# Minibinder interface with a Verrucomicrobiota sigma-24 subunit

The target is an ECF-subfamily RNA polymerase sigma-24 subunit from Verrucomicrobiota, possibly a single domain of it.

Target sequence: MQTALFPSSTLAEFYRFALLLTGNAKSAEEVMAETLTEVESQLSQFRNATSRQAWLATHIRERCLENNKSLPPTAPRLLRDDTDSGTSPEVLQIEAFLLAQRFHTLPEPERSALALFYLDLFKAEEIAEILKMDMHALSDTLGAARDLLRKALQAMRPETNQTS

Starting minibinder, 79 residues: MEEESDPEFFARFLERFFEFIERRYGEEAVREYREAFEDLAFRHPGLSRENVYFHFLLHLFRKHPRVFREFLRDYRRRR

A model of the two together, with the target as the first chain:
């Protein structure tokens, strides 16, 4: 009912966020429906929020975390982003491999921080606000995700031989 | 077995990317990619330098997937 509050492309990104966090399309759809119902019940609070997108992401995350207590997340199936970029299947497989193999093993808040950072929908300050932390804490939280990606890239080839 | 932390890894990784772009696509192209990196850094003044490099890597995955795939093949073959 209240989908007119956001462009359809923006709602699709929030669905993708829920899908990354829950790993399950049915759960992501339920989270989105419940969150939009919550917007209607708290309409004035939502309209008066400093950032409506950050408000929405915060509530989606809370519902995903509650969902995950009873349905532990599986490795997310990577949604193909082939509407805008022409992304090749090989790149999507590499991306899915790196994210899917390690993403669901990350604890909170690292898992949420990586998902928000990857979607590139928010400035870093907004991500910190969604996660209720300062920028220094956000930087540290992203460290685990950086280490995961570094190890995956290093595994693609041995450390560089300086004398080769 | 887990390898030890390497705090300069992403800086070196992205310099290899820029070297690849220069070899493959020339000086104007590498200037454009370096400008994209600097624009990202400007938009995120509160991020550590390593997190700016990390964000730029995610940007490459998302926005320049074919070029990034070419680079990954080159990266696997070179020292």
């Amino acid at each position: 009912m209240q989908t007119a509050l956001f462009p359809s492309s923006t709602l699709a990104e929030f669905y993708r966020f829920a899908l990354l966090l829950t790993g399950n399309a049915k759960s992501a759809e339920e989270v989105m429906a419940e969150t939009l119902t919550e917007v209607e019940s708290q309409l004035s609070q939502f309209r008066n929020a400093t950032s409506r997108q950050a408000w929405l992401a915060t509530h989606i995350r809370e519902r995903c975390l509650e969902n995950n207590k009873s349905l532990p997340p599986t490795a997310p199936r990577l949604l193909r982003d082939d509407t805008d970029s022409g992304t090749s299947p090989e790149v999507l497989q590499i991306e899915a491999f790196l994210l899917a193999q390690r993403f669901h093993t990350l604890p909170e808040p690292e898992r949420s921080a990586l998902a928000l950072f990857y979607l590139d929908l928010f400035k870093a300050e907004e991500i910190a606000e969604i996660l209720k932390m300062d920028m220094h804490a956000l930087s540290d939280t992203l460290g685990a995700a950086r280490d995961l990606l570094r190890k995956a890239l290093q595994a693609m080839r041995p450390e560089t031989n300086q004398t080769s | 077995m887990e390898e030890e932390s390497d705090p300069e890894f992403f800086a070196r990784f992205l310099e290899r990317f820029f070297e690849f772009i220069e070899r493959r696509y020339g000086e104007e192209a590498v200037r454009e990619y370096r400008e994209a990196f600097e624009d990202l850094a400007f938009r995120h003044p509160g991020l550590s330098r390593e997190n700016v490099y990390f964000h730029f890597l995610l940007h490459l995955f998302r926005k320049h997937p074919r070029v990034f795939r070419e680079f990954l093949r080159d990266y696997r073959r070179r020292r």

The site is mostly helical. Binder helix 1 lies against target Arg146, Leu149, Arg150 and Leu153. Helix 3 runs from target Ser139 across Phe117 and Tyr118 to Glu13, while helix 4 reaches target Val91, Met156 and Arg157. All structures and outcomes here come from computation, not experiment. Mutations always refer to the binder.

## Helix 3 and its neighbors

Benchmarked against the starting design, Asn51Lys ranks far lower for predicted binding. Asn51, in helix 3, hydrogen-bonds to target Ser139 and Arg146 and rests against Leu142. The lysine variant has no reliable pose, but a longer, positive side chain probably fits poorly beside the target's arginine.

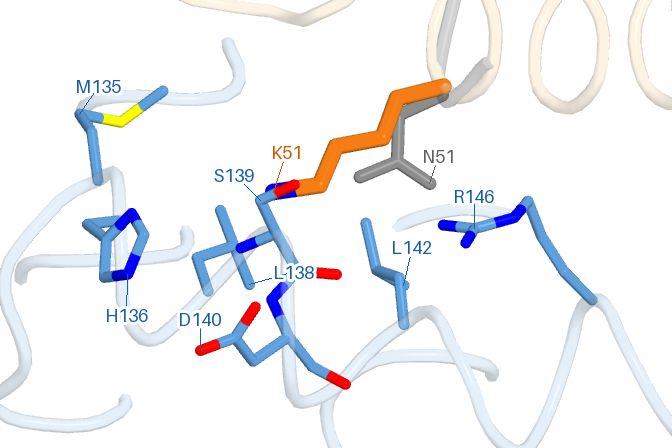
Asn51Lys overlaid on the earlier pose near target Ser139, Leu142 and Arg146, with the old side chain gray, the new one orange and target residues blue. In every panel, a dashed line is a polar contact in that particular model; the discussion ignores those that don't recur across predictions.

Together, Arg69Gly and Tyr75His help predicted binding, giving a new best design so far. In helix 4, Arg69 only grazes target Glu90, and glycine makes little contact either. Tyr75 lies against target Arg157, whereas histidine finds no steady partner. The gains appear elsewhere: binder Phe61 meets target Val91, and binder Leu72 and Arg76 engage target Glu90, the latter through a salt bridge. Helix 4 may settle more favorably, though neither mutation can be credited alone.

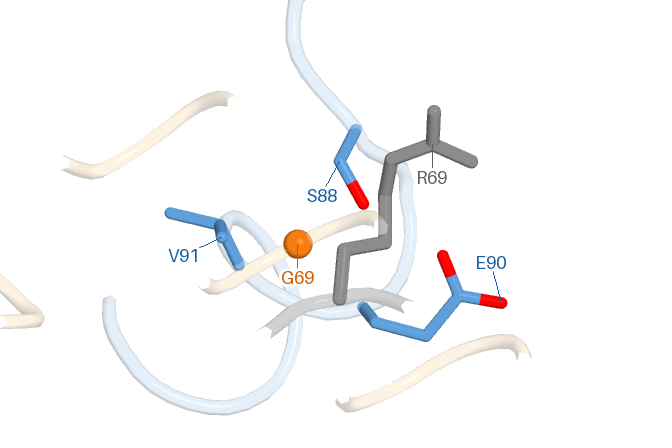
Arg69Gly beside target Ser88, Glu90 and Val91.

With Glu4Gln and Leu57Trp, predicted binding weakens sharply. Position 4, in the N-terminal loop, stays peripheral. In helix 3, tryptophan keeps leucine's contact with target Leu149 and extends to Leu153, which binder Phe13 stops touching. Despite new salt bridges elsewhere, the large ring may disturb the existing packing, though it is not tested alone.

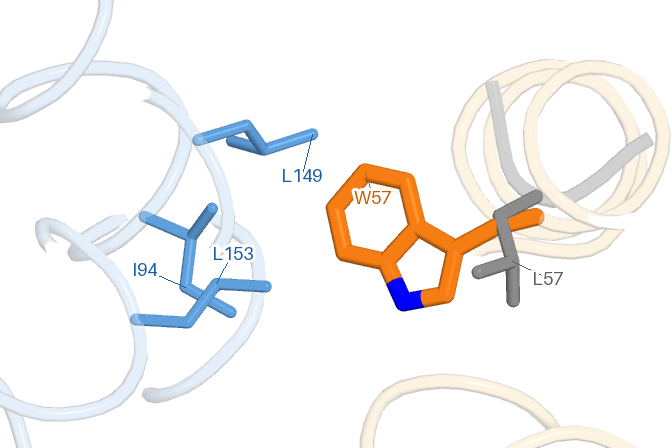
Leu57Trp among target Ile94, Leu149 and Leu153.

## The C-terminal half of helix 3

Compared with the best design so far, Arg62Ala ranks far lower for modelled binding. Arg62 forms a salt bridge with target Glu13, lies along Tyr118 and Leu119, and hydrogen-bonds to the Leu119 backbone. Alanine lacks that reach and charge, and no dependable pose emerges. These interactions apparently outweigh any repulsion from the target's nearby Arg16.

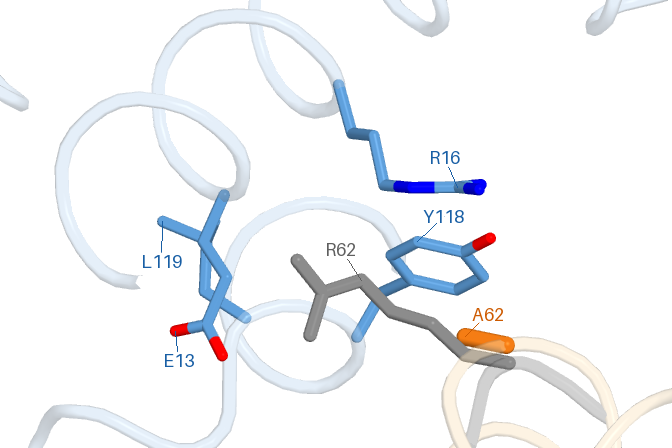
Arg62Ala near target Glu13, Arg16, Tyr118 and Leu119.

The pair Leu58Trp and Arg73Lys severely hinders predicted binding. Leu58 sits against target Phe117 and Tyr118, while Arg73, in helix 4, forms a salt bridge with target Glu90. The variant cannot be placed with confidence. Tryptophan may be too large for the space, or lysine may reproduce arginine's pairing poorly despite its matching charge.

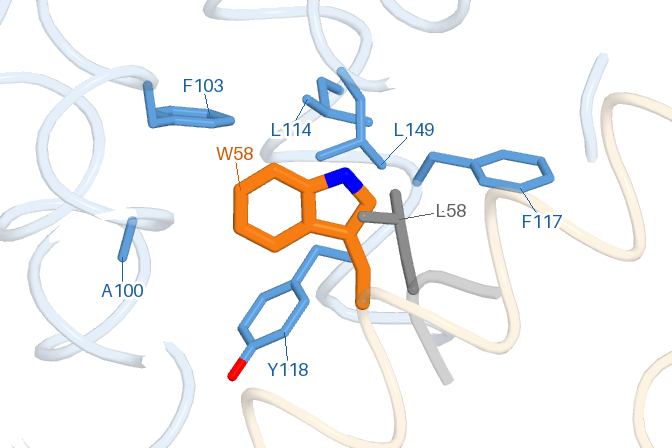
Leu58Trp near target Leu114, Phe117 and Tyr118.

With Phe61Ile, predicted binding improves, and this becomes the best design so far. Phenylalanine touches target Val91, Ile94, Glu95 and Tyr118. Isoleucine retains only Glu95, while binder Phe68 now meets target Val91. The smaller hydrophobic residue may let its neighbors fit better, so a position can improve even as its own contacts shrink.

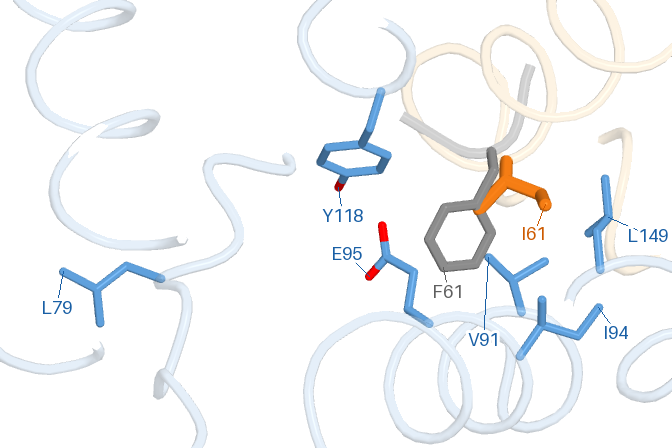
Phe61Ile among target Val91, Ile94, Glu95 and Tyr118.

## The N-terminus and the middle of helix 3

The Glu3Pro and Glu50Asp variant ranks about level with the best design so far for predicted binding and is not kept. Position 3 only brushes the target near Arg150 with either residue. The shorter aspartate loses Glu50's salt bridge to target Arg146, while binder Arg73 gains a hydrogen bond to target Ser88. The bridge seems dispensable here, or its loss is offset.

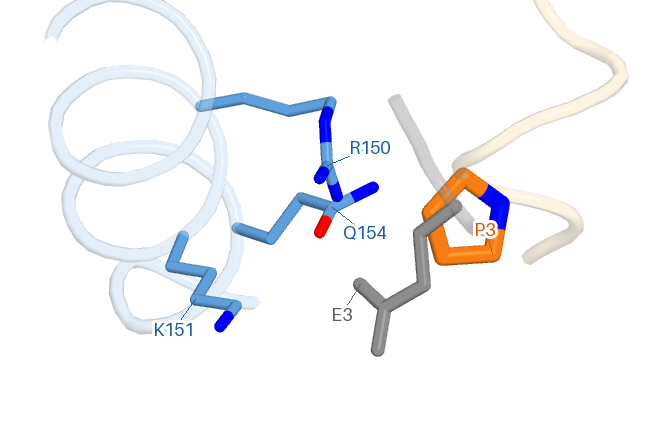
Glu3Pro near target Arg150, Lys151 and Gln154.

Combining Glu4Leu and His55Val greatly hinders computed binding. Leu4 picks up a contact with target Gln154. Valine still touches target Phe117 but cannot make His55's hydrogen bond to target Asp120. Binder Glu50, Leu57 and Arg62 also lose interactions, suggesting a wider disturbance of helix 3. Position 55 is the likelier cause, though the pair is not separated.

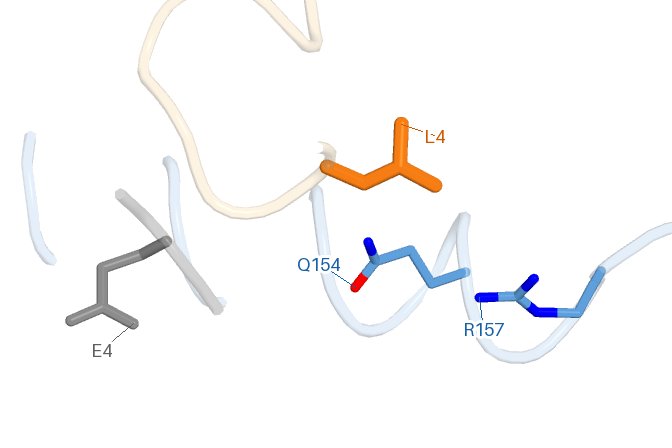
Glu4Leu near target Gln154 and Arg157, with the old binder overlaid on the new pose.

## Helix 4 and the hydrophobic patch

With Phe13Trp and Leu72Val, predicted binding weakens. Either ring at position 13, in helix 1, touches target Leu153. Valine at 72 keeps target Glu90 but trades Ile94 for Met156, and binder Leu57 loses target Leu149. Both residues remain hydrophobic, so the cost probably lies in the size or shape of one or both.

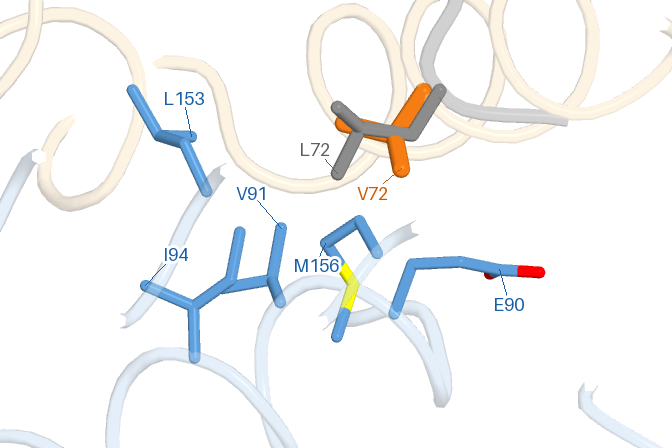
Leu72Val near target Glu90, Ile94 and Met156.

Against the best design so far, Arg73Leu ranks far lower for predicted binding. Leucine still lies against target Glu90 but cannot form arginine's salt bridge. With only this residue changed, the result suggests that charge pairing matters here and packing cannot replace it.

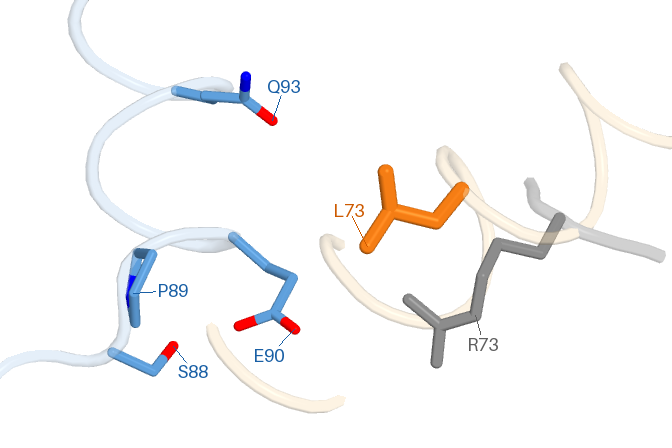
Arg73Leu beside target Ser88, Pro89, Glu90 and Gln93.

Together, Phe13His and Ile61Arg strongly hinder modelled binding. Phe13 rests on target Leu153 and Ile61 on target Glu95, but the variant yields no trustworthy pose. Although arginine might pair with that glutamate, both mutations put polar groups into largely hydrophobic surroundings, where shedding water is probably costly. Either could be responsible.

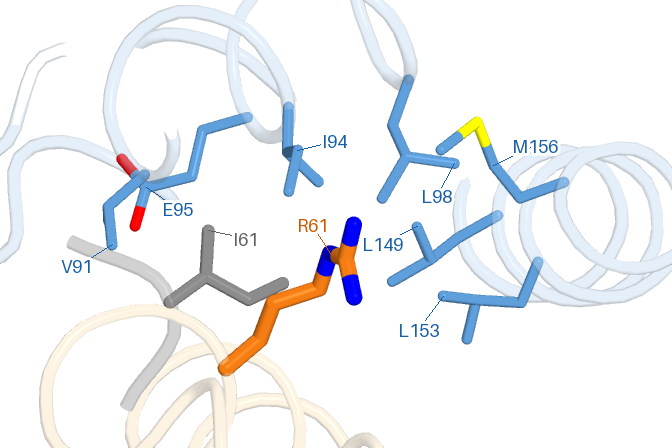
Ile61Arg among target Val91, Ile94, Glu95, Leu98 and Leu149.

With Leu72Gln and Arg76Leu, predicted binding weakens. Like valine before it, Gln72 gives up target Ile94 for Met156. Leu76 spreads over target Met156, Arg157 and Pro158 but loses arginine's salt bridge to Glu90. The added packing apparently does not compensate, though the two losses cannot be weighed separately.

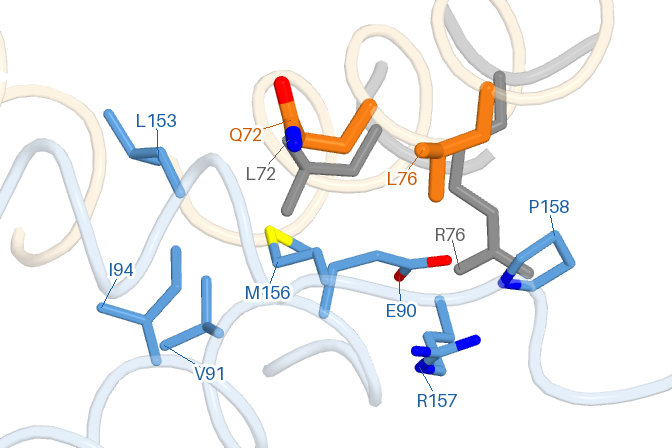
Leu72Gln and Arg76Leu near target Glu90, Ile94, Met156, Arg157 and Pro158.

## The polar edges of the site

Benchmarked against the best design so far, the Arg62His and Arg73Tyr variant ranks far lower for predicted binding. His62 hydrogen-bonds to target Glu13 but loses the salt bridge and the Leu119 backbone bond. Tyr73 has no lasting contact, giving up target Glu90. A new bridge from binder Lys63 to target Glu13 does not rescue the design, consistent with the earlier single mutations at both positions.

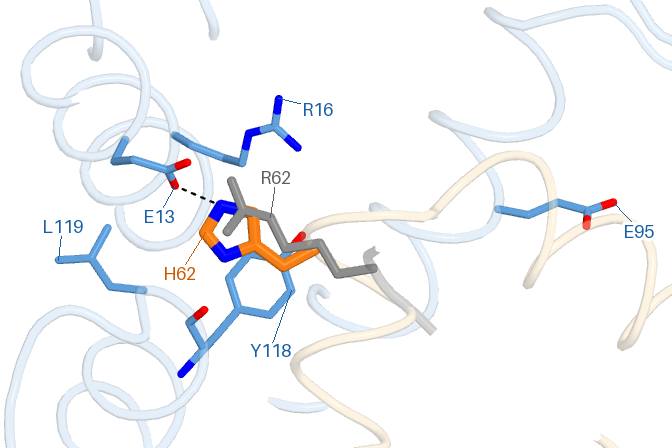
Arg62His near target Glu13, Arg16, Tyr118 and Leu119.

For this binder, Pro65Phe is predicted to be roughly binding-neutral and is not carried forward. Pro65, early in helix 4, hardly reaches the target, whereas phenylalanine lies against target Arg80, Thr87 and Val91. There is evidently room in the model, but nonpolar bulk seems to earn little on this partly polar surface.

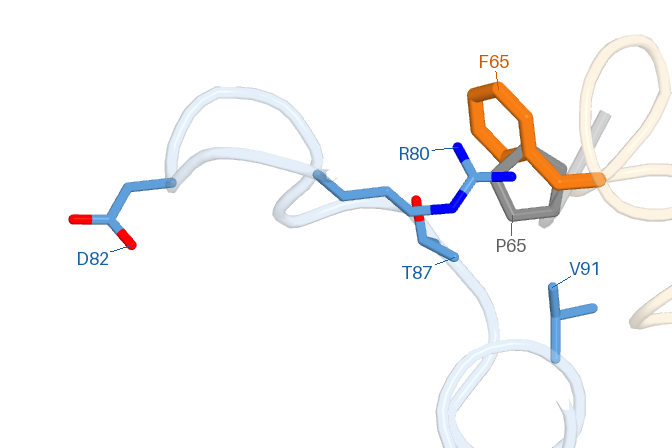
Pro65Phe near target Arg80, Thr87 and Val91.

With Asn51Trp, computed binding weakens greatly. The ring touches target Leu142, Gly143 and Arg146, but asparagine's hydrogen bonds to Ser139 and Arg146 disappear. The pose shifts, and binder His44 loses contacts with target Lys123 and Ala124. Taken with the lysine result, this suggests that position 51 needs a compact hydrogen-bonding side chain.

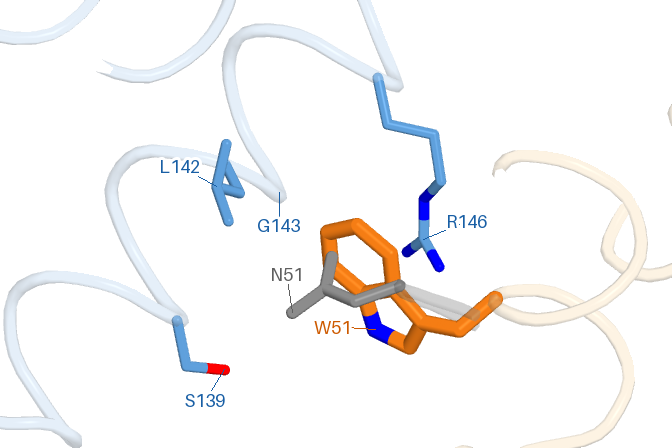
Asn51Trp beside target Ser139, Leu142, Gly143 and Arg146.

The Lys63Arg and Pro65Arg variant ranks higher for predicted binding and becomes the best design so far. Lys63 has no steady contact, but Arg63 forms a salt bridge with target Asp120 and hydrogen-bonds to the backbone of Leu119 and Asp120. Arg65 pairs with target Asp84 and Glu95 and hydrogen-bonds to Thr87. Binder His59 takes over from His55 in bonding to target Asp120, and binder Arg62 loses its backbone bond. Both new arginines find acidic partners, which plausibly explains the gain, though their shares are unknown.

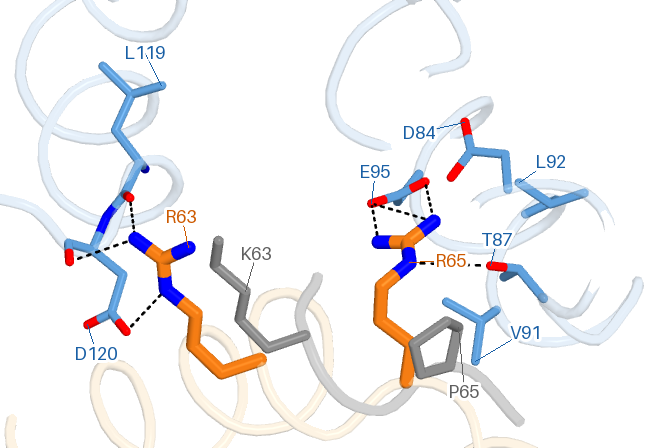
Pro65Arg and Lys63Arg near target Asp84, Thr87, Glu95, Leu119 and Asp120.

Arg62Val severely hinders predicted binding. Valine keeps the contact with target Tyr118 and is no longer a positive charge beside Arg16, but it forfeits the salt bridge to Glu13. Even with arginine next door at 63, the long, charged side chain appears necessary.

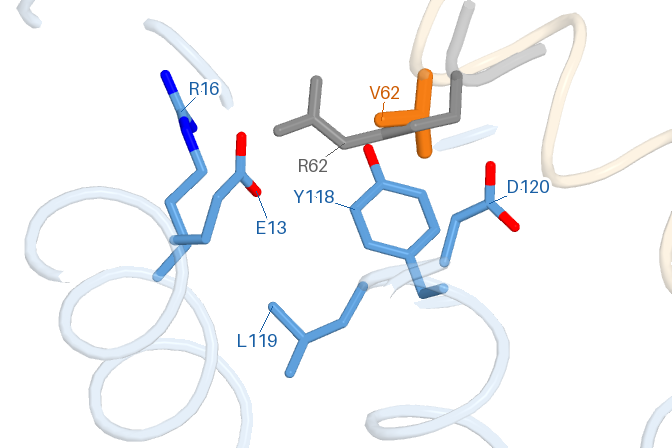
Arg62Val near target Glu13, Arg16 and Tyr118.

## The ends of the binder

With Glu4Leu and His75Trp, predicted binding holds about steady, and the pair is not adopted. Leu4 makes no stable contact. Position 75 moves from target Met156 and Pro158 to Leu153 and Arg157. Binder Asp6 gains salt bridges to target Arg146 and Arg150, while binder Glu50 loses its bridge to Arg146, so the changes may cancel. Tolerance of Glu4Leu here points toward His55Val as the earlier problem, although the background differs.

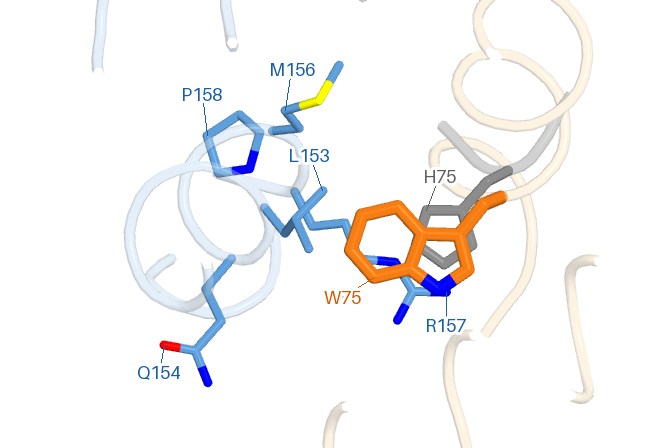
His75Trp near target Leu153, Met156, Arg157 and Pro158.

## What the target wants

The best design overall carries Phe61Ile, Lys63Arg, Pro65Arg, Arg69Gly and Tyr75His. It ranks far above the start for predicted binding, and its interface is modelled with confidence.

Final sequence: MEEESDPEFFARFLERFFEFIERRYGEEAVREYREAFEDLAFRHPGLSRENVYFHFLLHLIRRHRRVFGEFLRDHRRRR

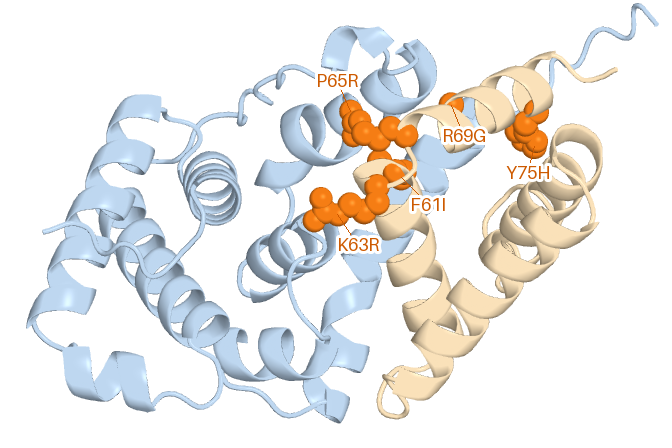
The final complex, with the target pale blue, the binder pale orange and side chains that differ from the start as orange spheres.

The predictions favor a closely fitted hydrophobic core. Binder Phe9, Phe10, Phe13, Phe54, Leu57 and Leu58 cover the target surface formed by Phe117, Tyr118, Leu149 and Leu153, while binder Leu72 reaches target Ile94. Isoleucine is preferred to phenylalanine at binder position 61. Designs with tryptophan at 13, 57 or 58, or polar residues at 13, 61 or 72, fare worse, although each includes a second mutation.

Around that core, the predictions favor arginines facing the target's acidic residues. The evidence is clearest for binder Arg62 with target Glu13 and binder Arg73 with target Glu90. Paired mutations also support binder Arg63 with target Asp120, binder Arg65 with target Asp84 and Glu95, and binder Arg76 with target Glu90. Binder position 51 favors a compact asparagine bonding to target Ser139 and Arg146, and histidine is the safer choice at 55. The main things to avoid are longer or bulkier residues at 51 and uncharged replacements at 62 or 73, even when they preserve contact with the target.